A tryptophan sits on a loop just ahead of the paired cysteines of this target, a thioredoxin domain-containing protein from a viral metagenome. With neighboring loops and a helix, it forms the site for a nanobody. All structures and binding effects here are predicted by computer, not measured in a laboratory.

Target: MVDTISEVELRAKQALLTEKDLIIIKFTASWCGPCKVIKPCCEKFLASKPRSIQYYEIDIDESLELYMKLKKMKMVNGIPALIVFKGGIKEHWFIPDDIHVGSNVPQLEQFFMKCLKYVC

Starting nanobody: QVQLQESGGGLVQAGGSLRLSCAASGSTSNISVVGWYRQAPGKLRELVAAITRKGATDYADSVKGRFTISRDNAKNTVYLQMNSLKAEDTAVYYCNAEVQEEDGTLDYWGQGTQVTVSS

Structure prediction before any mutation:
């Protein structure tokens, strides 16, 4: 049971949090094979993540608007994608601080370790 | 491998309607998003509308209420119904398919179809 987020909510969350916090958004779809491959790794991370990391999932078949805005701005292309934003007010709210794309689980594990190290 | 074939473009008077079709063939089972884009002379290509496999949509503000994107999964075809056409809708319209493959995501494009709206 993972919360979802809209653009309006994301920008409000960025403004509420500080640069010591991270926001992770996963774009996914239920039919997507590569999305299924990384799901256990994401669930393991979600179960143990610190409170300084906010984690959200967007199923693009339920909500397309944020995905397409980021894609238009060339910040994402494809699913599964995990996008990191540091907390805090930024000149360009839509520019990610880190991104993972695809089904390579060892790379995703390193991506999560970078997030954990950052907030440590 | 995905091939996209657009059709339905043409010349139409302002206030008229057209329906564009984008027929997909090849390995279509992993298409996540199909989008219609347009490009007018001297302008950048812009998103017009997009639709996902299960029918979630997104529209450019300039076309909301006038254009409707839809899909027929049995025919692997996505449609763009364009009503209340204006001169500023004149452009080449391109279909794009975002395809999820094992090693990443690929974008496939059609050759485009011209829409010309006369006053």
């Amino acid at each position: 049971m993972v919360d979802t987020i809209s653009e309006v909510e994301l920008r409000a969350k960025q403004a509420l949090l500080t640069e010591k916090d991270l926001i992770i958004i996963k774009f996914t779809a239920s039919w997507c094979g590569p999305c299924k491959v990384i799901k256990p790794c994401c669930e393991k991370f979600l179960a143990s993540k610190p409170r300084s990391i906010q984690y959200y999932e967007i199923d693009i078949d339920e909500s397309l608007e944020l995905y397409m805005k980021l894609k238009k701005m060339k910040m994402v292309n494809g699913i599964p994608a995990l996008i990191v934003f540091k907390g805090g007010i930024k000149e360009h709210w839509f520019i990610p601080d880190d991104i993972h794309v695809g089904s390579n689980v060892p790379q995703l594990e390193q991506f999560f370790m970078k997030c954990l190290k950052y907030v440590c | 491998q995905v091939q996209l074939q657009e059709s339905g473009g043409g010349l139409v008077q302002a206030g008229g309607s057209l329906r564009l079709s984008c027929a997909a063939s090849g390995s279509t089972s992993n298409i996540s998003v199909v989008g219609w884009y347009r490009q007018a002379p001297g302008k950048l290509r812009e998103l017009v509308a997009a639709i996902t496999r299960k029918g979630a949509t997104d529209y450019a503000d300039s076309v909301k209420g006038r254009f409707t994107i839809s899909r027929d999964n049995a025919k692997n075809t996505v449609y763009l119904q364009m009503n209340s056409l204006k001169a500023e809708d004149t452009a080449v319209y391109y279909c794009n398919a975002e395809v999820q493959e094992e090693d990443g995501t690929l974008d496939y494009w059609g050759q485009g179809t011209q829409v010309t709206v006369s006053s």

Numbering is sequential along each chain, not by an antibody scheme. The nanobody's CDR1 and CDR2 meet that tryptophan, W31, while CDR2 also covers the target's I60, D61, L64 and M68. CDR3 reaches the target's Y67, K71 and the loop from N77 to I79. Every replacement is in the nanobody, and each round is compared with the parent, the best design so far.

E102 in CDR3 only grazes the target's S103. Does E102R send predicted binding up, down or flat? Flat, so the parent stays. The arginine finds no lasting contact, which suggests that charge matters little at this peripheral position.

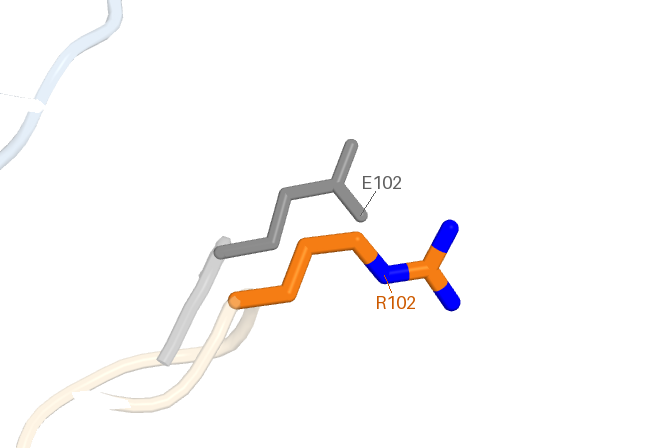
E102R, with no target residue near enough to draw; close-ups show old side chains in gray, new ones in orange and target residues in blue. In every panel, a dashed line is a polar contact in that particular model; the text follows the consensus of the predictions, so the two can differ.

V33 in CDR1 skims the target's I60, L64, Y67 and M68, while T105 in CDR3 rests against its N77 and G78. Which is predicted to bind more tightly, V33I+T105S or the parent? The variant, which becomes the new parent. I33 settles against I60, Y67 and M68, plausibly because its extra carbon fills out a hydrophobic patch. S105 stays against N77 and gains a backbone hydrogen bond there. Either replacement could be responsible.

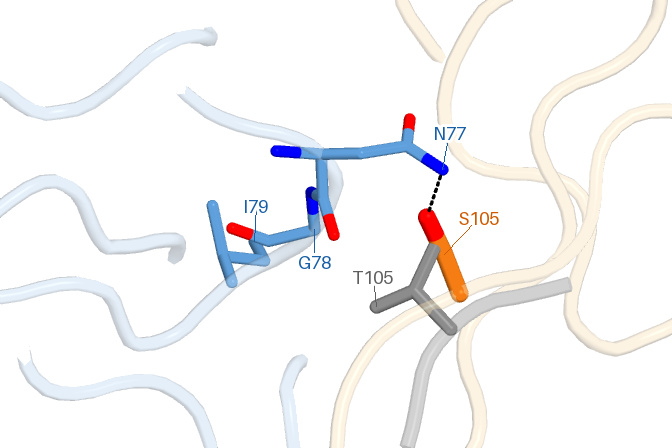
T105S beside the target's N77, G78 and I79.

S32 in CDR1 lies against the target's W31, and E101 in CDR3 brushes its P34. Is predicted binding gained or reduced with S32A+E101G? Gained, and both are carried forward. A32 keeps the W31 contact, while G101 only grazes the target's P34 and I79. A methyl may suit the aromatic ring better than a hydroxyl, or glycine may relax CDR3, but the contacts hardly change and cannot say.

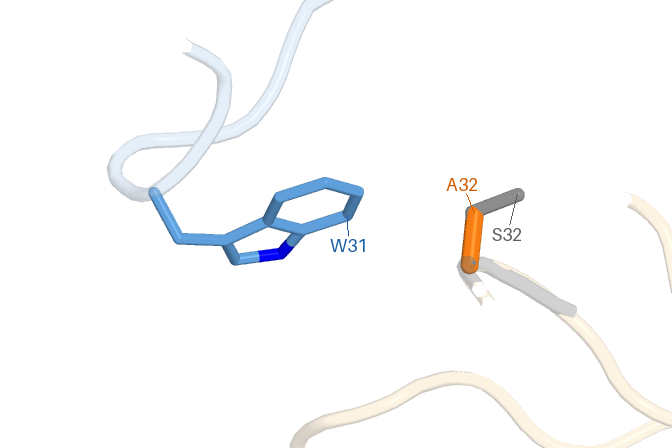
S32A beside the target's W31.

I51 in CDR2 just reaches the target's L64, and S105 hydrogen-bonds with its N77. Would I51L+S105E count as affinity-maturing? No, predicted affinity erodes sharply. L51 remains marginal, and E105 adds hydrogen bonds to the target's Y67 and G78. However, the nanobody's E102 loses a backbone bond to the target's S103, and its D107 loses one to N77. The longer side chain may displace CDR3, though L51 could share the blame.

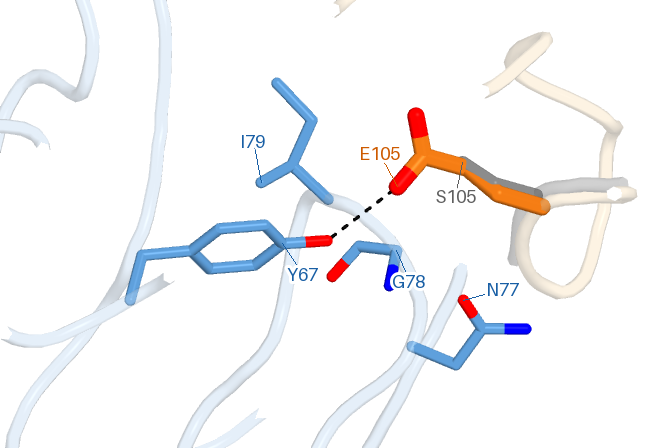
S105E among the target's Y67, N77, G78 and I79.

E98 in CDR3 hydrogen-bonds to the target's Y67 and forms a salt bridge with its K71, while nearby G104 skims the target's N77, G78 and V101. What would you anticipate from E98Y+G104A? A steep predicted decline. Y98 bonds to Y67, N77 and G78 but cannot make the salt bridge, and A104 adds nothing. The nanobody's S105 and D107 also lose bonds to N77, so lost charge pairing and a disturbed loop are both plausible causes.

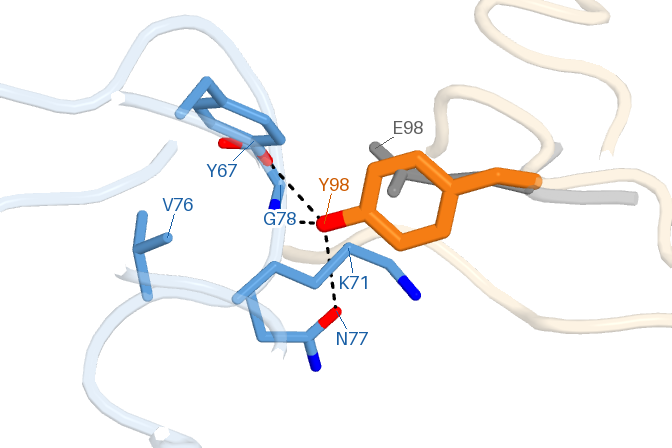
E98Y with the target's Y67, K71, N77 and G78.

The nanobody's I33 nestles among the target's I60, L64, Y67 and M68, and its E98 pairs with K71. Up, down or flat for I33E+E98R? Far down in the prediction, with no reliable placement of the nanobody. Both changes look unfavorable: one puts a charge into a hydrophobic patch, and the other faces a lysine with a like charge.

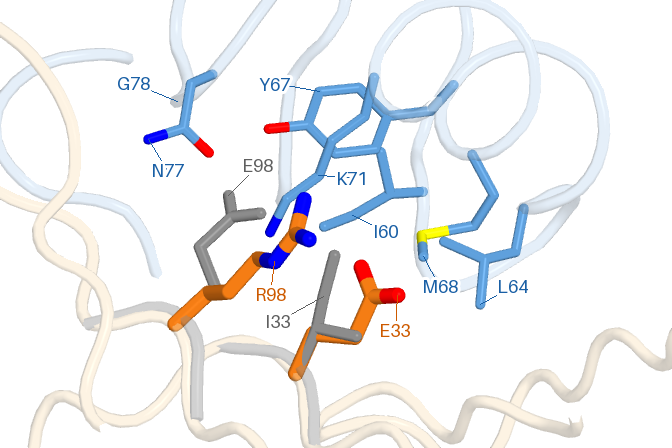
I33E+E98R laid onto the parent's pose, near the target's I60, L64, Y67, M68 and K71.

In CDR2, R53 leans on the target's W31 and A56 on its D61. Of R53L+A56R and the parent, which should bind more tightly? The parent, by prediction. L53 still meets W31, and R56 adds a backbone bond to the target's E62 and a salt bridge to its E65. Such exposed pairings may be worth little, and leucine cannot offer tryptophan the cation–π attraction that arginine can.

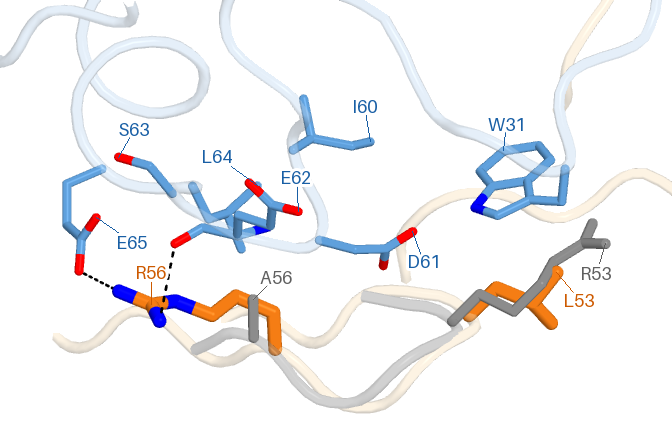
R53L+A56R near the target's W31, D61, E62 and E65.

K54 in CDR2 hydrogen-bonds to the target's S30 and, through a backbone bond, to its D61. Does K54R gain or reduce predicted binding? Neither, and the lysine is kept. R54 gives up S30 but retains the D61 contacts, so the S30 bond seems dispensable.

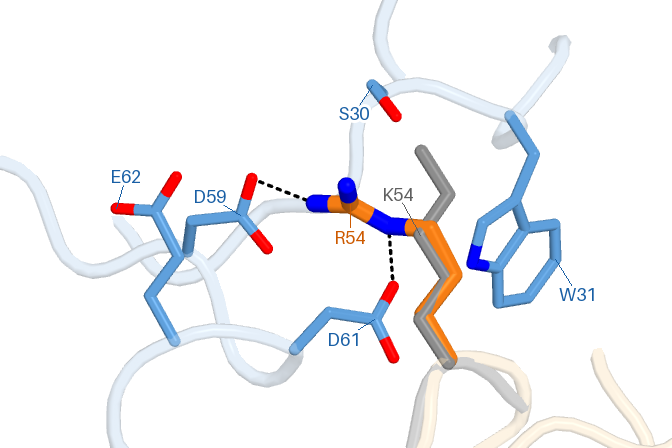
K54R near the target's S30, W31 and D61.

D58 in CDR2 lies along the target's L64, E65 and M68, close to the like charge of E65, and S105 holds the target's N77. Does D58N+S105Q mature affinity? No, modelled affinity drops heavily. N58 removes the charge conflict and keeps its neighbors. Q105 spreads onto the target's G78 but loses a bond to N77, and the nanobody's E102 loses its backbone bond to the target's S103. Bulk at 105 is again a suspect, though not isolated.

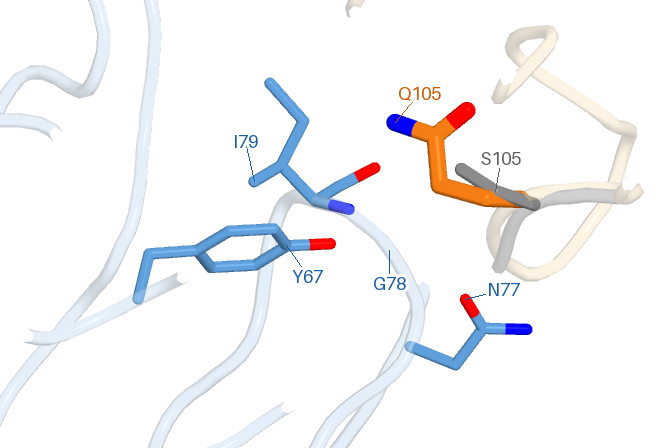
S105Q among the target's Y67, N77, G78 and I79.

T52 in CDR2 tucks against the target's I60 and L64 and hydrogen-bonds to its D61. If you tried T52Y, what would you expect? A severe predicted decline, leaving no trustworthy model of the complex. This lone replacement probably forces a large ring into a space that fits only a small side chain.

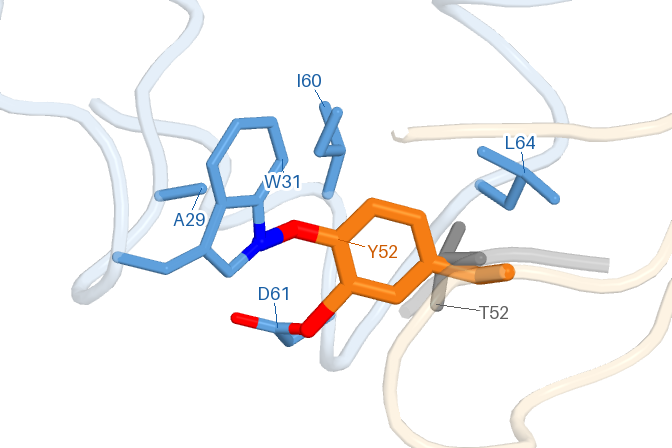
T52Y near the target's W31, I60, D61 and L64.

The nanobody's E98 engages the target's Y67 and K71, and its S105 engages N77. Is predicted binding up, down or flat with E98D+S105A? Down. D98 keeps the salt bridge but no longer reaches Y67, and the nanobody's D107 loses its bond to N77. A105 preserves serine's contacts, which makes the shortened acid the likelier cause.

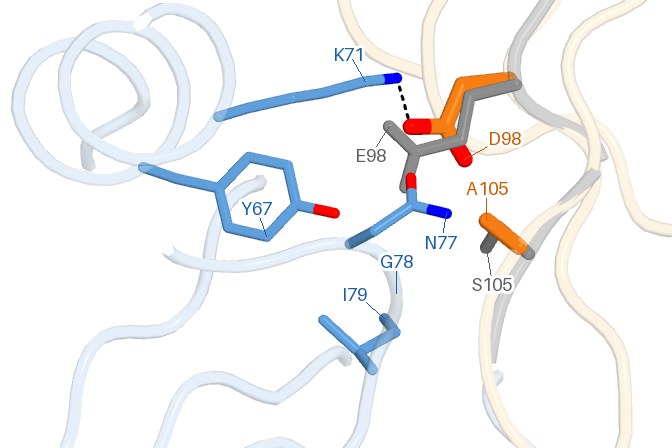
E98D+S105A with the target's Y67, K71 and N77.

Q100 in CDR3 rests on the target's I79 and hydrogen-bonds to its backbone. Compare Q100N with the parent: which has the tighter predicted binding? Q100N, which takes over as parent. The asparagine keeps both I79 interactions and also touches the target's W31, while the nanobody's E102 gains a bond to the target's S103. The shorter amide seems to seat CDR3 more snugly, and here the credit belongs to one replacement.

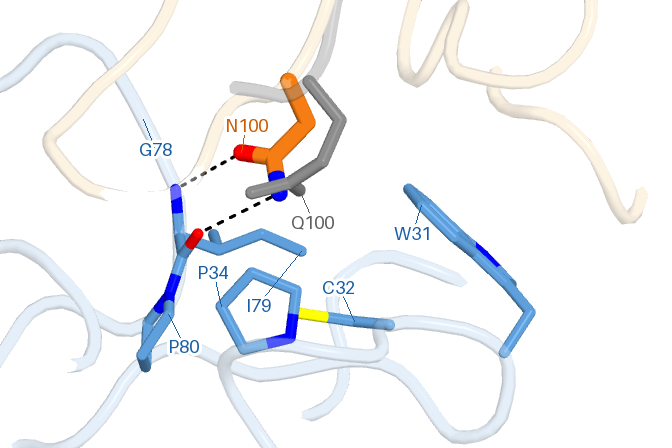
Q100N among the target's W31, P34 and I79.

The nanobody's E102 and S105 make backbone bonds with the target's S103 and N77, respectively. Is binding gained or reduced with E102Y+S105G? Reduced, the prediction says. Those bonds survive and Y102 leans on S103, but G105 no longer nestles against N77, and the nanobody's N100 loses W31 and its bond to I79. Glycine may loosen the loop, or tyrosine may tug it aside.

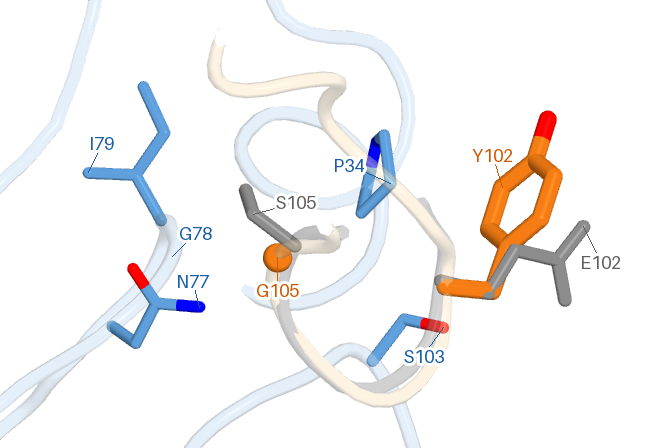
E102Y+S105G near the target's N77, G78, I79 and S103.

K54 still links CDR2 to the target's S30 and D61. Would K54N be an affinity-maturing change? No, computed affinity stays flat, and the parent is retained. N54 trades the S30 bond for another to D61. As with arginine, the backbone bond persists, so the side chain appears to matter little.

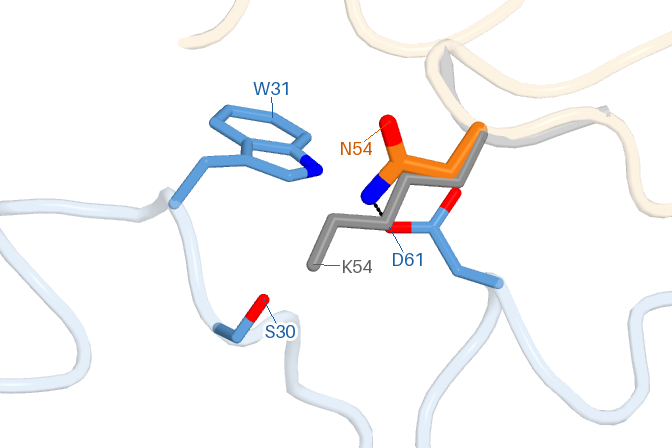
K54N beside the target's S30, W31 and D61.

In CDR3, N96 grazes the target's K71, and G104 its N77, G78 and V101. What would you anticipate for N96Y+G104R? A predicted decline. Y96 lies against K71 and hydrogen-bonds to it, but R104 finds no stable partner. The nanobody's N100 and S105 loosen their hold on I79 and N77. A similar loss at N77 accompanied G104A, hinting that the loop relies on glycine's flexibility.

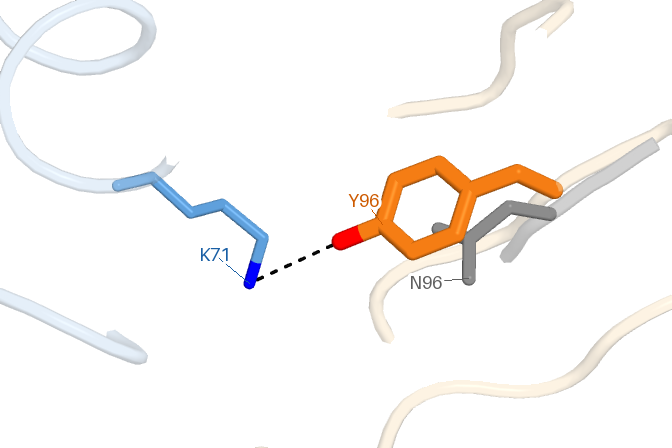
N96Y beside the target's K71.

D103 in CDR3 hovers at the target's stretch from V101 to N104. Up, down or flat for D103N? Predicted binding is flat, so the aspartate stays. The asparagine touches this stretch just as lightly, suggesting that the charge contributes little.

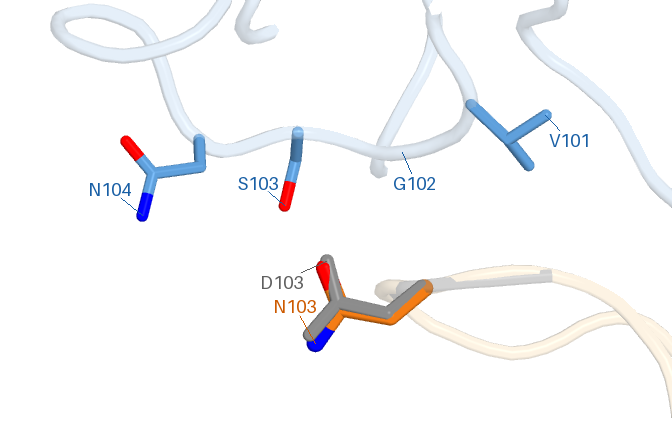
D103N near the target's V101, G102, S103 and N104.

The nanobody's D58 contacts the target's L64, E65 and M68, and its S105 bonds to N77. Which should bind more tightly, D58E+S105R or the parent? The parent, by a wide predicted margin. E58 loses M68, R105 loses the hydrogen bonds to N77, and the nanobody's N100 loses its bond to I79. This fits crowding at 105, although E58 may also contribute.

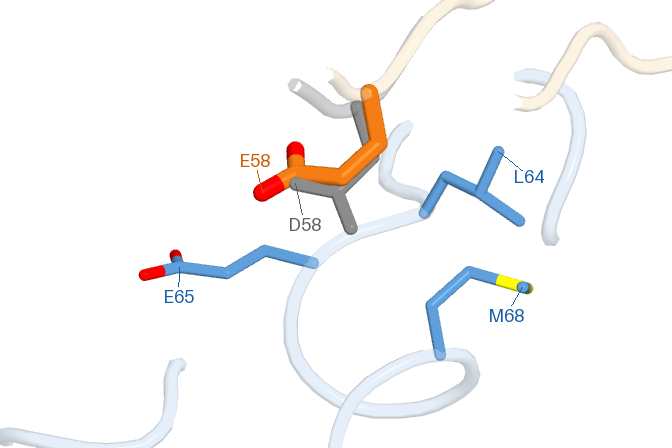
D58E against the target's L64, E65 and M68.

The nanobody's A32 sits against the target's W31, while its D103 skirts the target's V101 to N104. Is predicted binding gained or reduced with A32V+D103G? Reduced. V32 reaches I79 as well as W31, but the nanobody's N100 loses W31 and its E102 loses a bond to the target's S103. Valine may intrude on the space N100 uses, or G103 may slacken the loop.

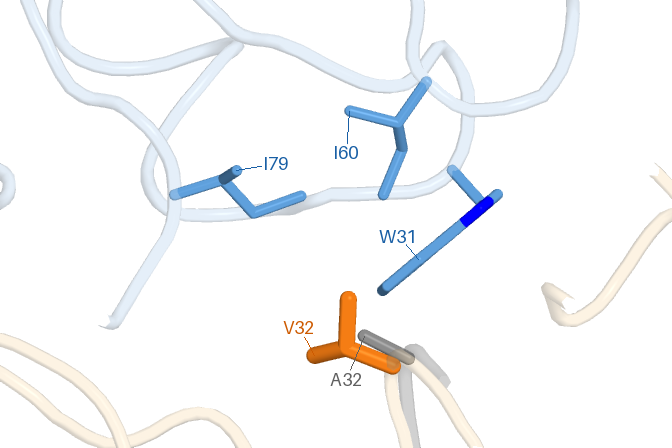
A32V among the target's W31, I60 and I79.

R53 rests on the target's W31, and G101 in CDR3 lightly meets its P34 and I79. Does R53F+G101P mature affinity? No, predicted affinity falls steeply. F53 stays on W31 and P101 only brushes P34, while the nanobody's N100 slips off W31 and its I33 off L64. Rigid proline may distort CDR3, and phenylalanine, like leucine, lacks arginine's charge. The effects cannot be separated.

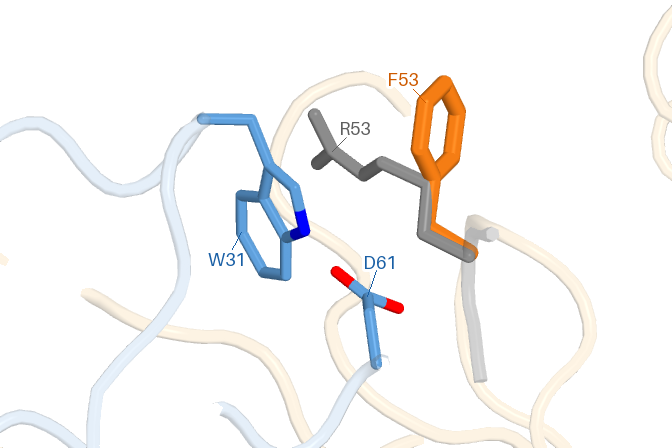
R53F near the target's W31 and D61.

The best design overall carries S32A+V33I+Q100N+E101G+T105S. It is predicted to bind far better than the starting nanobody, and its interface is modelled with confidence.

Final nanobody: QVQLQESGGGLVQAGGSLRLSCAASGSTSNIAIVGWYRQAPGKLRELVAAITRKGATDYADSVKGRFTISRDNAKNTVYLQMNSLKAEDTAVYYCNAEVNGEDGSLDYWGQGTQVTVSS

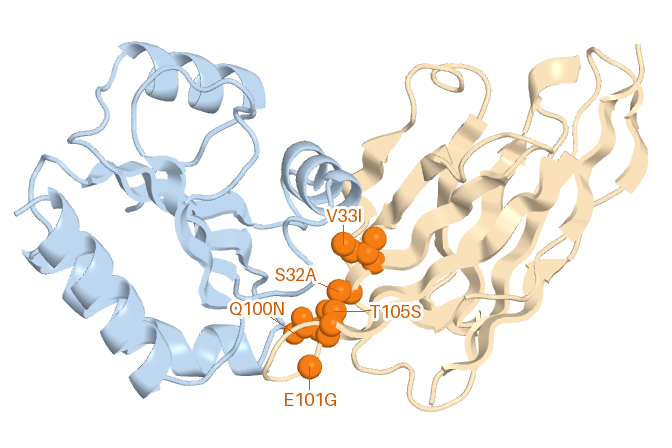
The final complex, with the target in pale blue, the nanobody in pale orange and side chains that differ from the start as orange spheres.

So what does this target want from a binder? The predictions favor close fit with modest side chains. Its hydrophobic patch of I60, L64, Y67 and M68 suits isoleucine at nanobody position 33, with the framework's L47 and CDR2's A50 also covering M68. Position 52 should stay small and able to hydrogen-bond to the target's D61. Around the target's W31, the favored set is alanine at 32, arginine at 53 and asparagine at 100, which also bonds to the backbone of I79.

In CDR3, the predictions favor glutamate at 98, long enough to reach both Y67 and K71 on the target, supported by the nanobody's D107. Serine at 105 fits against the target's N77, and the better designs have glycine at 101 and 104. Positions 54, 102 and 103 tolerate the polar replacements tried alone, without predicted gain.

The predictions argue against a large ring at 52 and, less certainly because these came in pairs, against charge at 33, loss of the glutamate at 98, long side chains at 105 and proline at 101. New hydrogen bonds or salt bridges are no assurance of better predicted binding, especially when CDR3 gives up its existing hold on the target's N77 and I79.